Student: The target is a sugar phosphate isomerase/epimerase family protein from Bacillaceae: MKDKFAATLFTVREELKTDGIGPVFKELADMGYAGLQLSGLPVGYDQDEVAFHLQKNNVAAAGMHVPFDRLANELDLVRQEAKKYGTTDLFCPYLPESLRSEDGYREVKRVLNEVAHLAPDLRIGYHNHAFEFDTRIGGQDALAYLLEPSEENKIFAEIDVYWVAKGGQDPLTYIQPYKAGCQSFT

The starting design is a 65-residue minibinder: MDDLSDDELLEALVDRMLATGYLYAAPGQPFSVSARIKGDDFDFWVSVTALPEGVDPDDVADEDF

Structure prediction before any mutation:
Amino acid sequence: MKDKFAATLFTVREELKTDGIGPVFKELADMGYAGLQLSGLPVGYDQDEVAFHLQKNNVAAAGMHVPFDRLANELDLVRQEAKKYGTTDLFCPYLPESLRSEDGYREVKRVLNEVAHLAPDLRIGYHNHAFEFDTRIGGQDALAYLLEPSEENKIFAEIDVYWVAKGGQDPLTYIQPYKAGCQSFT
Amino acid sequence: MDDLSDDELLEALVDRMLATGYLYAAPGQPFSVSARIKGDDFDFWVSVTALPEGVDPDDVADEDF
Repeated sequence: MKDKFAATLFTVREELKTDGIGPVFKELADMGYAGLQLSGLPVGYDQDEVAFHLQKNNVAAAGMHVPFDRLANELDLVRQEAKKYGTTDLFCPYLPESLRSEDGYREVKRVLNEVAHLAPDLRIGYHNHAFEFDTRIGGQDALAYLLEPSEENKIFAEIDVYWVAKGGQDPLTYIQPYKAGCQSFT
Repeated sequence: MDDLSDDELLEALVDRMLATGYLYAAPGQPFSVSARIKGDDFDFWVSVTALPEGVDPDDVADEDF
């Protein structure tokens, strides 16, 4: 089972600080995880060290969480980092409170699609929390607004079902349209 | 190819987490896992988090994971 899943590093971010990247990556690999979702790395981390320990422990980079500001303003640097790790999946994992309005979500959607257009070799995604369910846009929650597939929407989904449940939605019902694909949204 | 095998594993994991109280899996700290799902038209990712025993979900902040 664990050979089908990636461990999300954010929940072990304190161990990353105290024990270091090498020992933590080795421990997770020894537990049997197929990959590591890169998030919560210690401030000032060395990208070459991260890449080295992924390779040394034979674990895949299972996507990378990248702050909205980096996606919007540092795309070339982010592409270089993703290439070092061997991943093409980049997720905006969190929005500052100033972007959690109808206008803010419209701007996030526009910018993430622009980034996806500029980097067609990458998949530019969004990872939710519960706060997206506090805003409605055109009769839908803000997460559905951000992720609903269309010709104009290339945002790639990472759906956190813990936060979906905390947001008051049924996790299984919420993810089923994404499994079924574009026709499930019309 | 067995696209449905990844879906079956994810569904079983989600059902396990929900059936066991969803929010309790291990002592110590929250732990998150993610899996890539092959959809009919596109792939997507699902993330699941287990909370330690005794943690009230209402006390968990959005920035905690």

How does it sit?

Tutor: Every structure and outcome here is computed, with no experiment behind it. The binder's first strand pairs with target A6 and T8, and its second with target A157, I159 and V161. Its helix rests against target K4 and F5, and its tail reaches target Y162 and W163.

Student: What about L13P+P30K+F31Y? L13 touches target F5, P30 grazes target T11, and F31 nestles among target V12, L28 and Y33.

Tutor: That is computed to be strongly unfavorable, with no reliable placement. Proline may break the helix, and the added hydroxyl may suit a greasy pocket poorly.

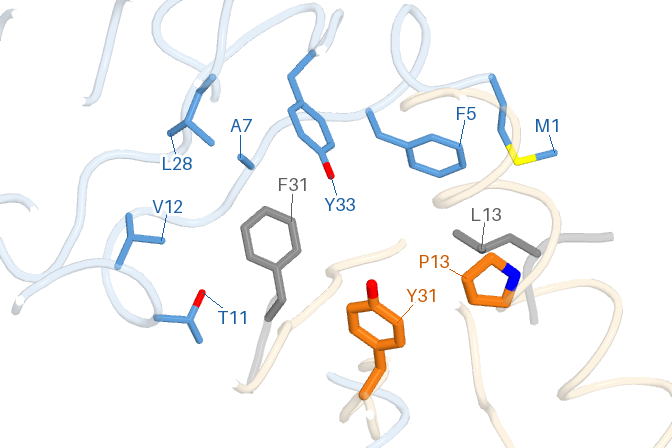
F31Y and L13P overlaid on the earlier pose near target F5, V12, L28 and Y33, with old side chains gray, new ones orange and target residues blue. Dashes in these pictures mark polar contacts in a single prediction; the text counts only contacts that most of the models share.

Student: And P30E+I37L+W45Y? I37 brushes target K179, while W45 meets target A62, F91, F156 and E158 and hydrogen-bonds to target D89.

Tutor: The combination is computed to be unfavorable. E30 gains a salt bridge to target R13 and Y45 keeps tryptophan's partners, but L37 has no steady contact. Binder Q29 loses its bond to target T11 and F31 leaves target L28, which may outweigh the gain.

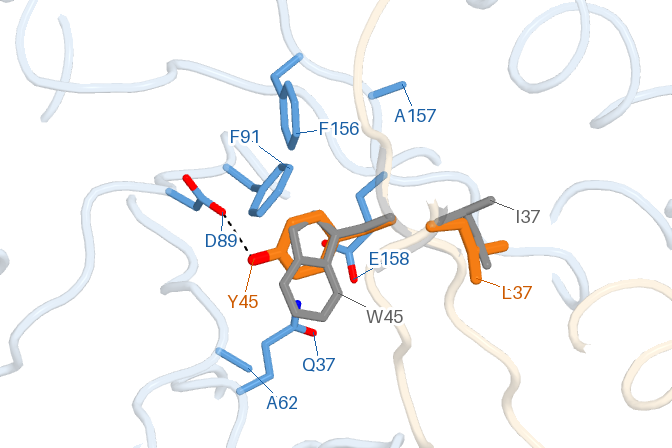
W45Y and I37L, with target D89, F91 and F156.

Student: What does W45Y do alone, at that same site?

Tutor: It is computed to be about neutral. Tyrosine keeps the strand pairing, the D89 bond and most of the packing, so either ring seems to serve. The previous loss probably involved the other edits.

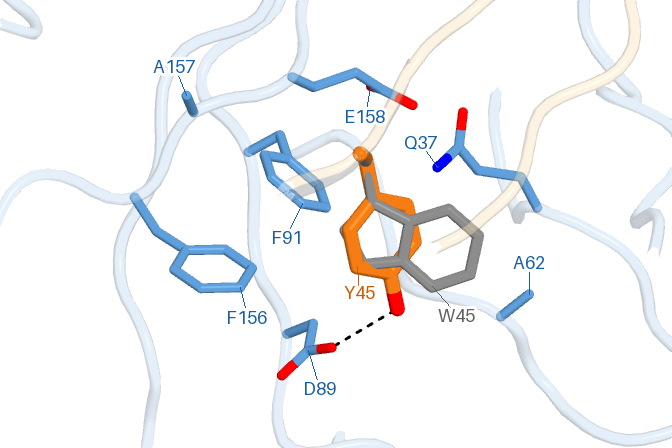
W45Y beside target D89, F91 and E158.

Student: Consider E11R+R36Y+W45Y. E11 has no steady partner, R36 sits near the like-charged target R123, and W45 is as before.

Tutor: This one is computed to be unfavorable. Y36 hydrogen-bonds to R123 and R11 finds no partner, while binder D7, D40 and D41 lose contacts around target K179 and G181. Loosening there may explain it.

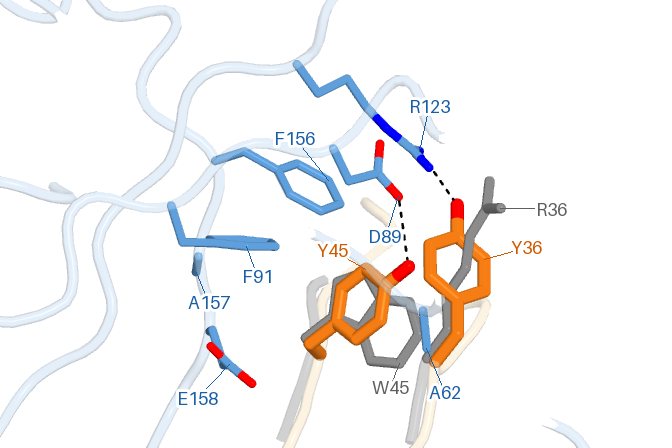
W45Y and R36Y, with target D89, F91 and R123.

Student: What of K38E+F44H+W45Y? K38's backbone bonds to target K179, and F44 lies against target A157, Y178 and K179.

Tutor: These edits are computed to be unfavorable, and the pose is uncertain. With W45Y neutral alone, suspicion falls on the other two or the combination.

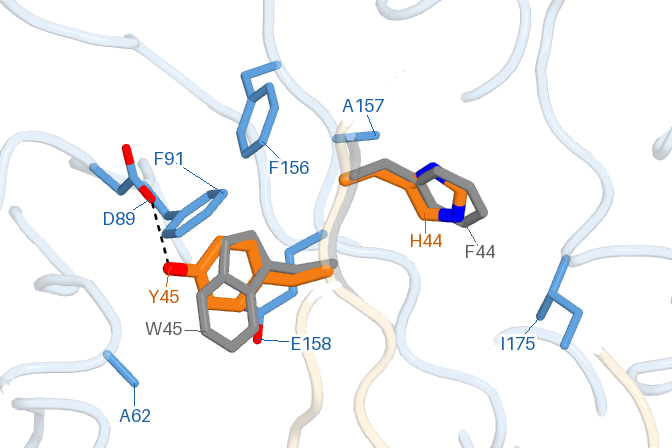
W45Y and F44H near target F91, F156 and I175.

Student: How about Q29F+K38N+D40E? Q29 hydrogen-bonds to target T11 and E15, while K38 and D40 bond through their backbones to target K179.

Tutor: The effect is computed to be heavily unfavorable, leaving no dependable pose. Phenylalanine cannot make glutamine's side-chain hydrogen bonds, which may contribute.

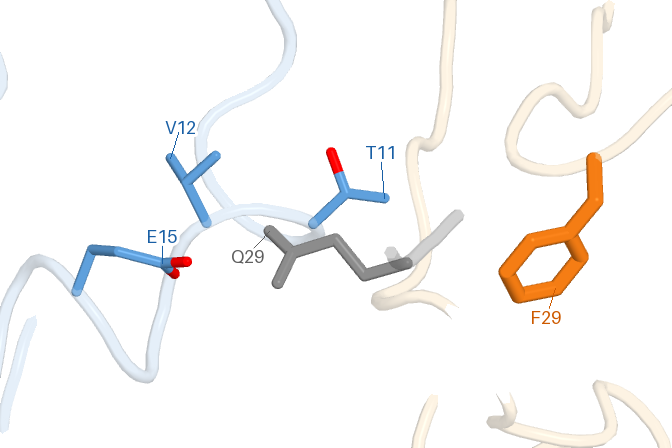
Q29F overlaid on the earlier pose, with target T11, V12 and E15.

Student: And G21A+S34V+R36Y? G21 has no steady contact, S34 pairs with target A6, and R36 faces target R123.

Tutor: Together they are computed to be favorable, giving a new current lead. V34 keeps the pairing and packs against target A6 and Q37, and Y36 replaces charge repulsion with a hydrogen bond. Valine suits strands and alanine suits helices, though A21 makes no steady contact. R36Y also appeared in a losing design, so it cannot take the credit alone.

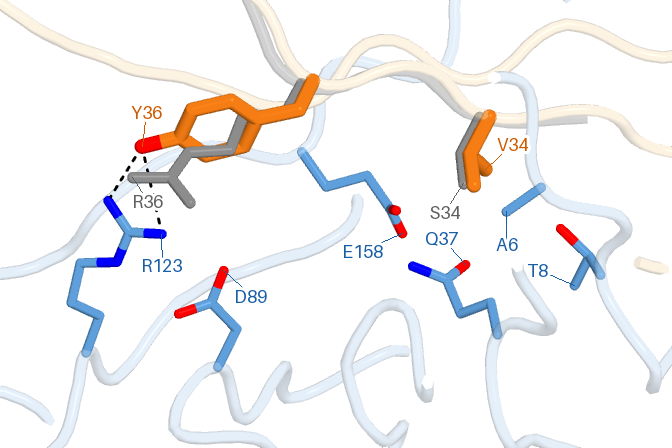
S34V and R36Y, with target A6, Q37 and R123.

Student: On that lead, what about D6V+P57M+F65H? D6 skims target K179 through C182, P57's backbone bonds to target K166, and F65 rests on target Y162 and W163.

Tutor: That is computed to be unfavorable. M57 takes up Y162 and W163, but the new histidine only grazes the target's own H65, and V6 grazes K179. Binder L10, L13 and R16 also lose contacts, suggesting a less settled helix.

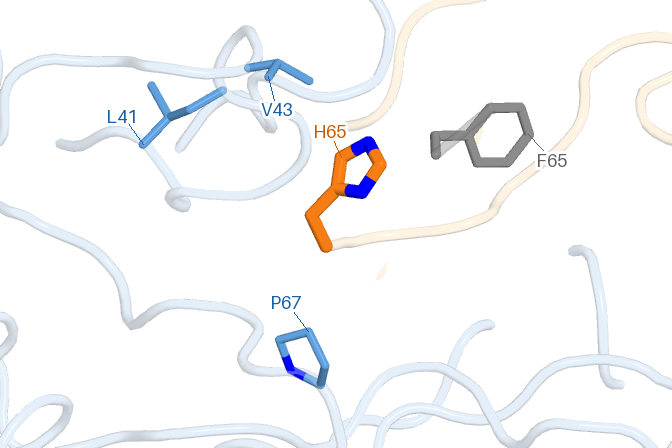
F65H near target L41, V43 and P67, with the old binder overlaid on the new pose.

Student: And L9H? L9 lightly touches target C182 and F185.

Tutor: No real change is computed. H9 has no steady partner, and binder V14 replaces L10 against target L172. Leucine was probably contributing little, and the lead keeps it.

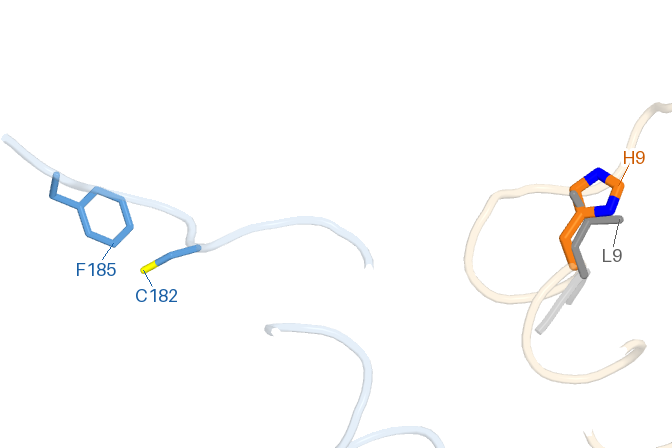
L9H beside target C182 and F185.

Student: What about V34I+D40T+E63R? V34 touches target A6 and Q37, D40 target A180 and G181, and E63 target Y94.

Tutor: This set is computed to be sharply unfavorable, and no pose is trustworthy. Isoleucine might crowd the strand site, but the charge changes could matter as much.

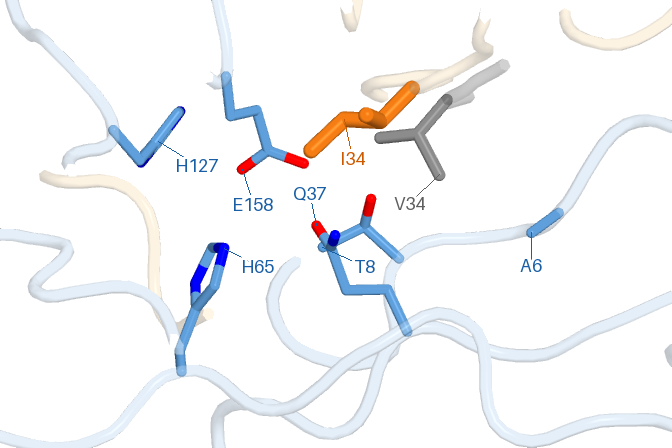
V34I overlaid on the earlier pose, with target A6, T8 and Q37.

Student: What does W45Y do on the current lead? W45 still bonds to target D89, beside target F91 and F156.

Tutor: Here it is computed to be favorable and is carried forward. Y45 keeps those contacts and adds target F185, while binder Y36 gains F185 and backbone pairing with target Q183. The smaller ring may make room for that target segment alongside Y36. Background seems to matter, since the same edit was neutral on the start.

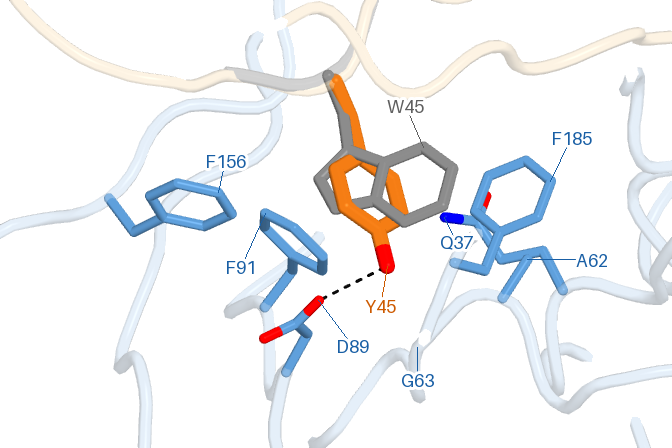
W45Y with target D89, F91, F156 and F185.

Student: And R16A+S47P+T49S? R16 salt-bridges target D3, and T49 touches target Y162. S47 hydrogen-bonds to target E158 and D160 and pairs with target I159 and V161.

Tutor: They are computed to be very unfavorable, with no credible placement. Proline lacks the backbone NH needed for that pairing, and alanine cannot keep the salt bridge, so either could contribute.

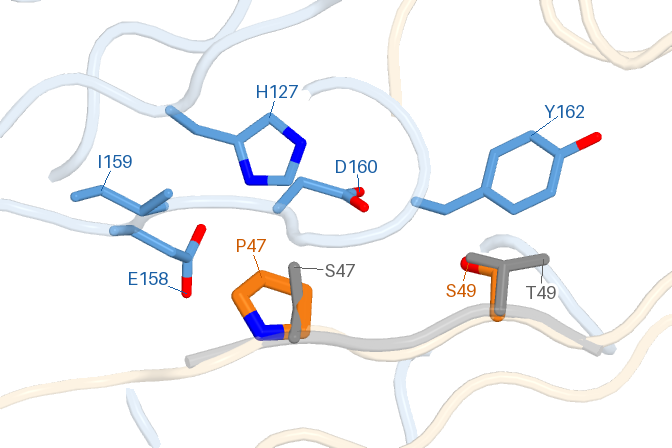
S47P and T49S near target E158, I159, D160 and Y162.

Student: How does L10F+D62N+F65M fare? L10 touches target L172 and I175, D62 target H129 and F131, and F65 target Y162 and W163.

Tutor: It is computed to be unfavorable. F10 keeps leucine's partners, but N62 loses its hold and M65 moves to target S39, H65 and P93. The displaced tail may be the cost.

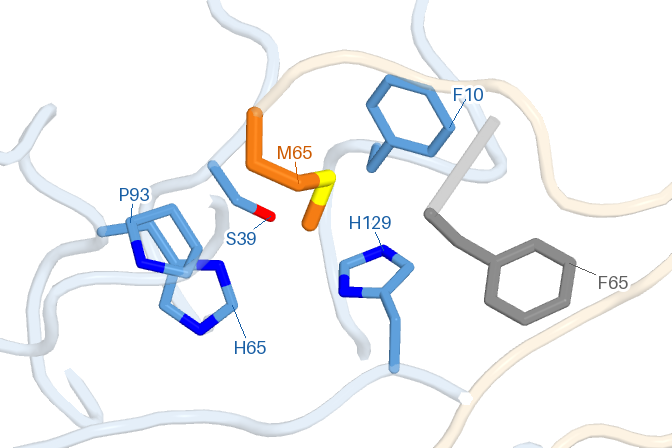
F65M near target S39, H65 and P93, with the old binder overlaid on the new pose.

Student: What about V33R+I37V+G39L? V33 sits against target F5 and Y33, I37 touches target Y178, and G39 skims target Q176 and P177.

Tutor: The result is computed to be strongly unfavorable. R33 keeps those neighbors, while V37 and L39 have no steady contacts. Arginine may bury charge among aromatic rings, and replacing glycine may strain the turn.

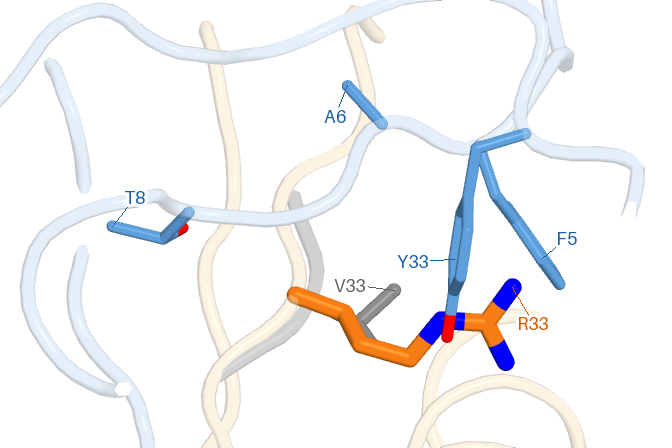
V33R with target F5, A6, T8 and Y33.

Student: And E11V+F31L+S47D? E11 grazes target L172, F31 meets target A7, V12, L28 and Y33, and S47 bonds to target E158 and D160.

Tutor: Those are computed to be unfavorable. V11 packs against L172, but L31 retains only Y33. D47 bonds to target H127 while placing negative charge beside E158 and D160. An underfilled pocket and repulsion are both plausible causes.

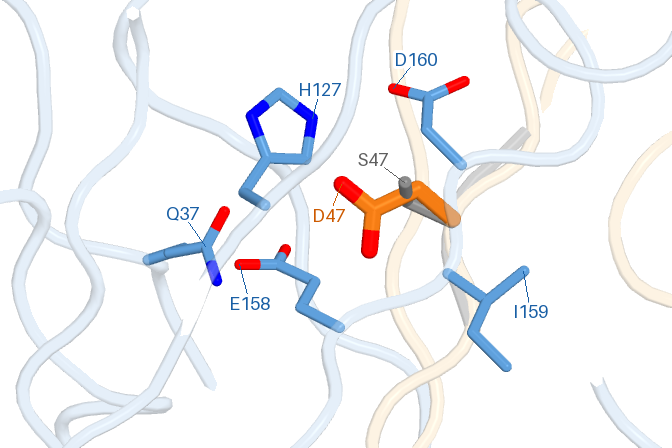
S47D beside target H127, E158 and D160.

Student: What of V14I+F44H+V55T? Neither valine has a steady contact, and F44 touches target A157, I175 and Q176.

Tutor: This is computed to be favorable and becomes the current lead. I14 reaches target V161, and H44 keeps the packing while hydrogen-bonding to Q176's backbone. T55 has no steady partner. Either new contact could help, though F44H also appeared in a losing combination.

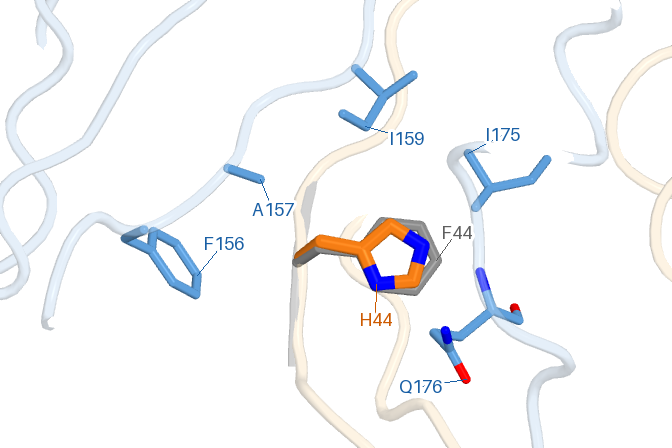
F44H with target A157, I175 and Q176.

Student: Which design is best overall?

Tutor: That one, carrying V14I+G21A+S34V+R36Y+F44H+W45Y+V55T. It is computed to be far more favorable than the start, with a confidently predicted interface: MDDLSDDELLEALIDRMLATAYLYAAPGQPFSVVAYIKGDDFDHYVSVTALPEGTDPDDVADEDF

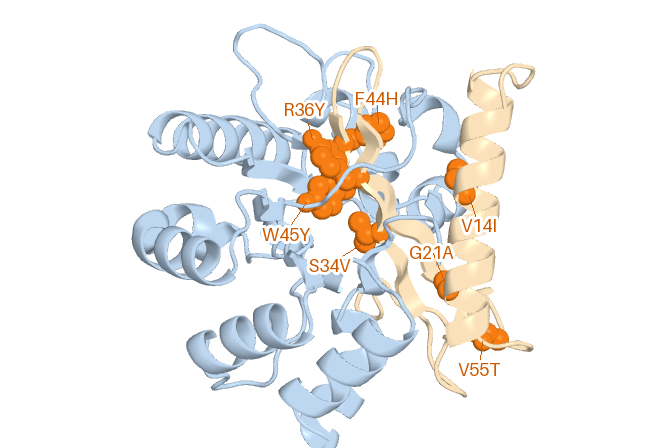
The final complex, target pale blue and binder pale orange, with side chains that differ from the start as orange spheres.

Student: So what does this target want?

Tutor: The predictions favor two paired strands, with binder positions 32 and 34 against target T8 and A6, and 45 and 47 against target A157, I159 and V161. They favor phenylalanine at 31 and valine at 33 near target Y33, valine at 34, and small, neutral serine at 47 beside target E158 and D160. Position 45 suits an aromatic hydrogen-bond donor for target D89, preferably tyrosine alongside Y36, which meets target R123. Histidine at 44 can both pack and bond to target Q176.

Around the strands, they favor hydrophobic helix residues at 10, 13 and 14, R16 against target D3, Q29 against target E15, and F65 against target Y162 and W163. They argue against proline in the helix or paired strands, charge at 33, an acid at 47 and a smaller side chain at 31. Most edits came in groups, so these preferences are inferences, and only W45Y has a gain isolated to it.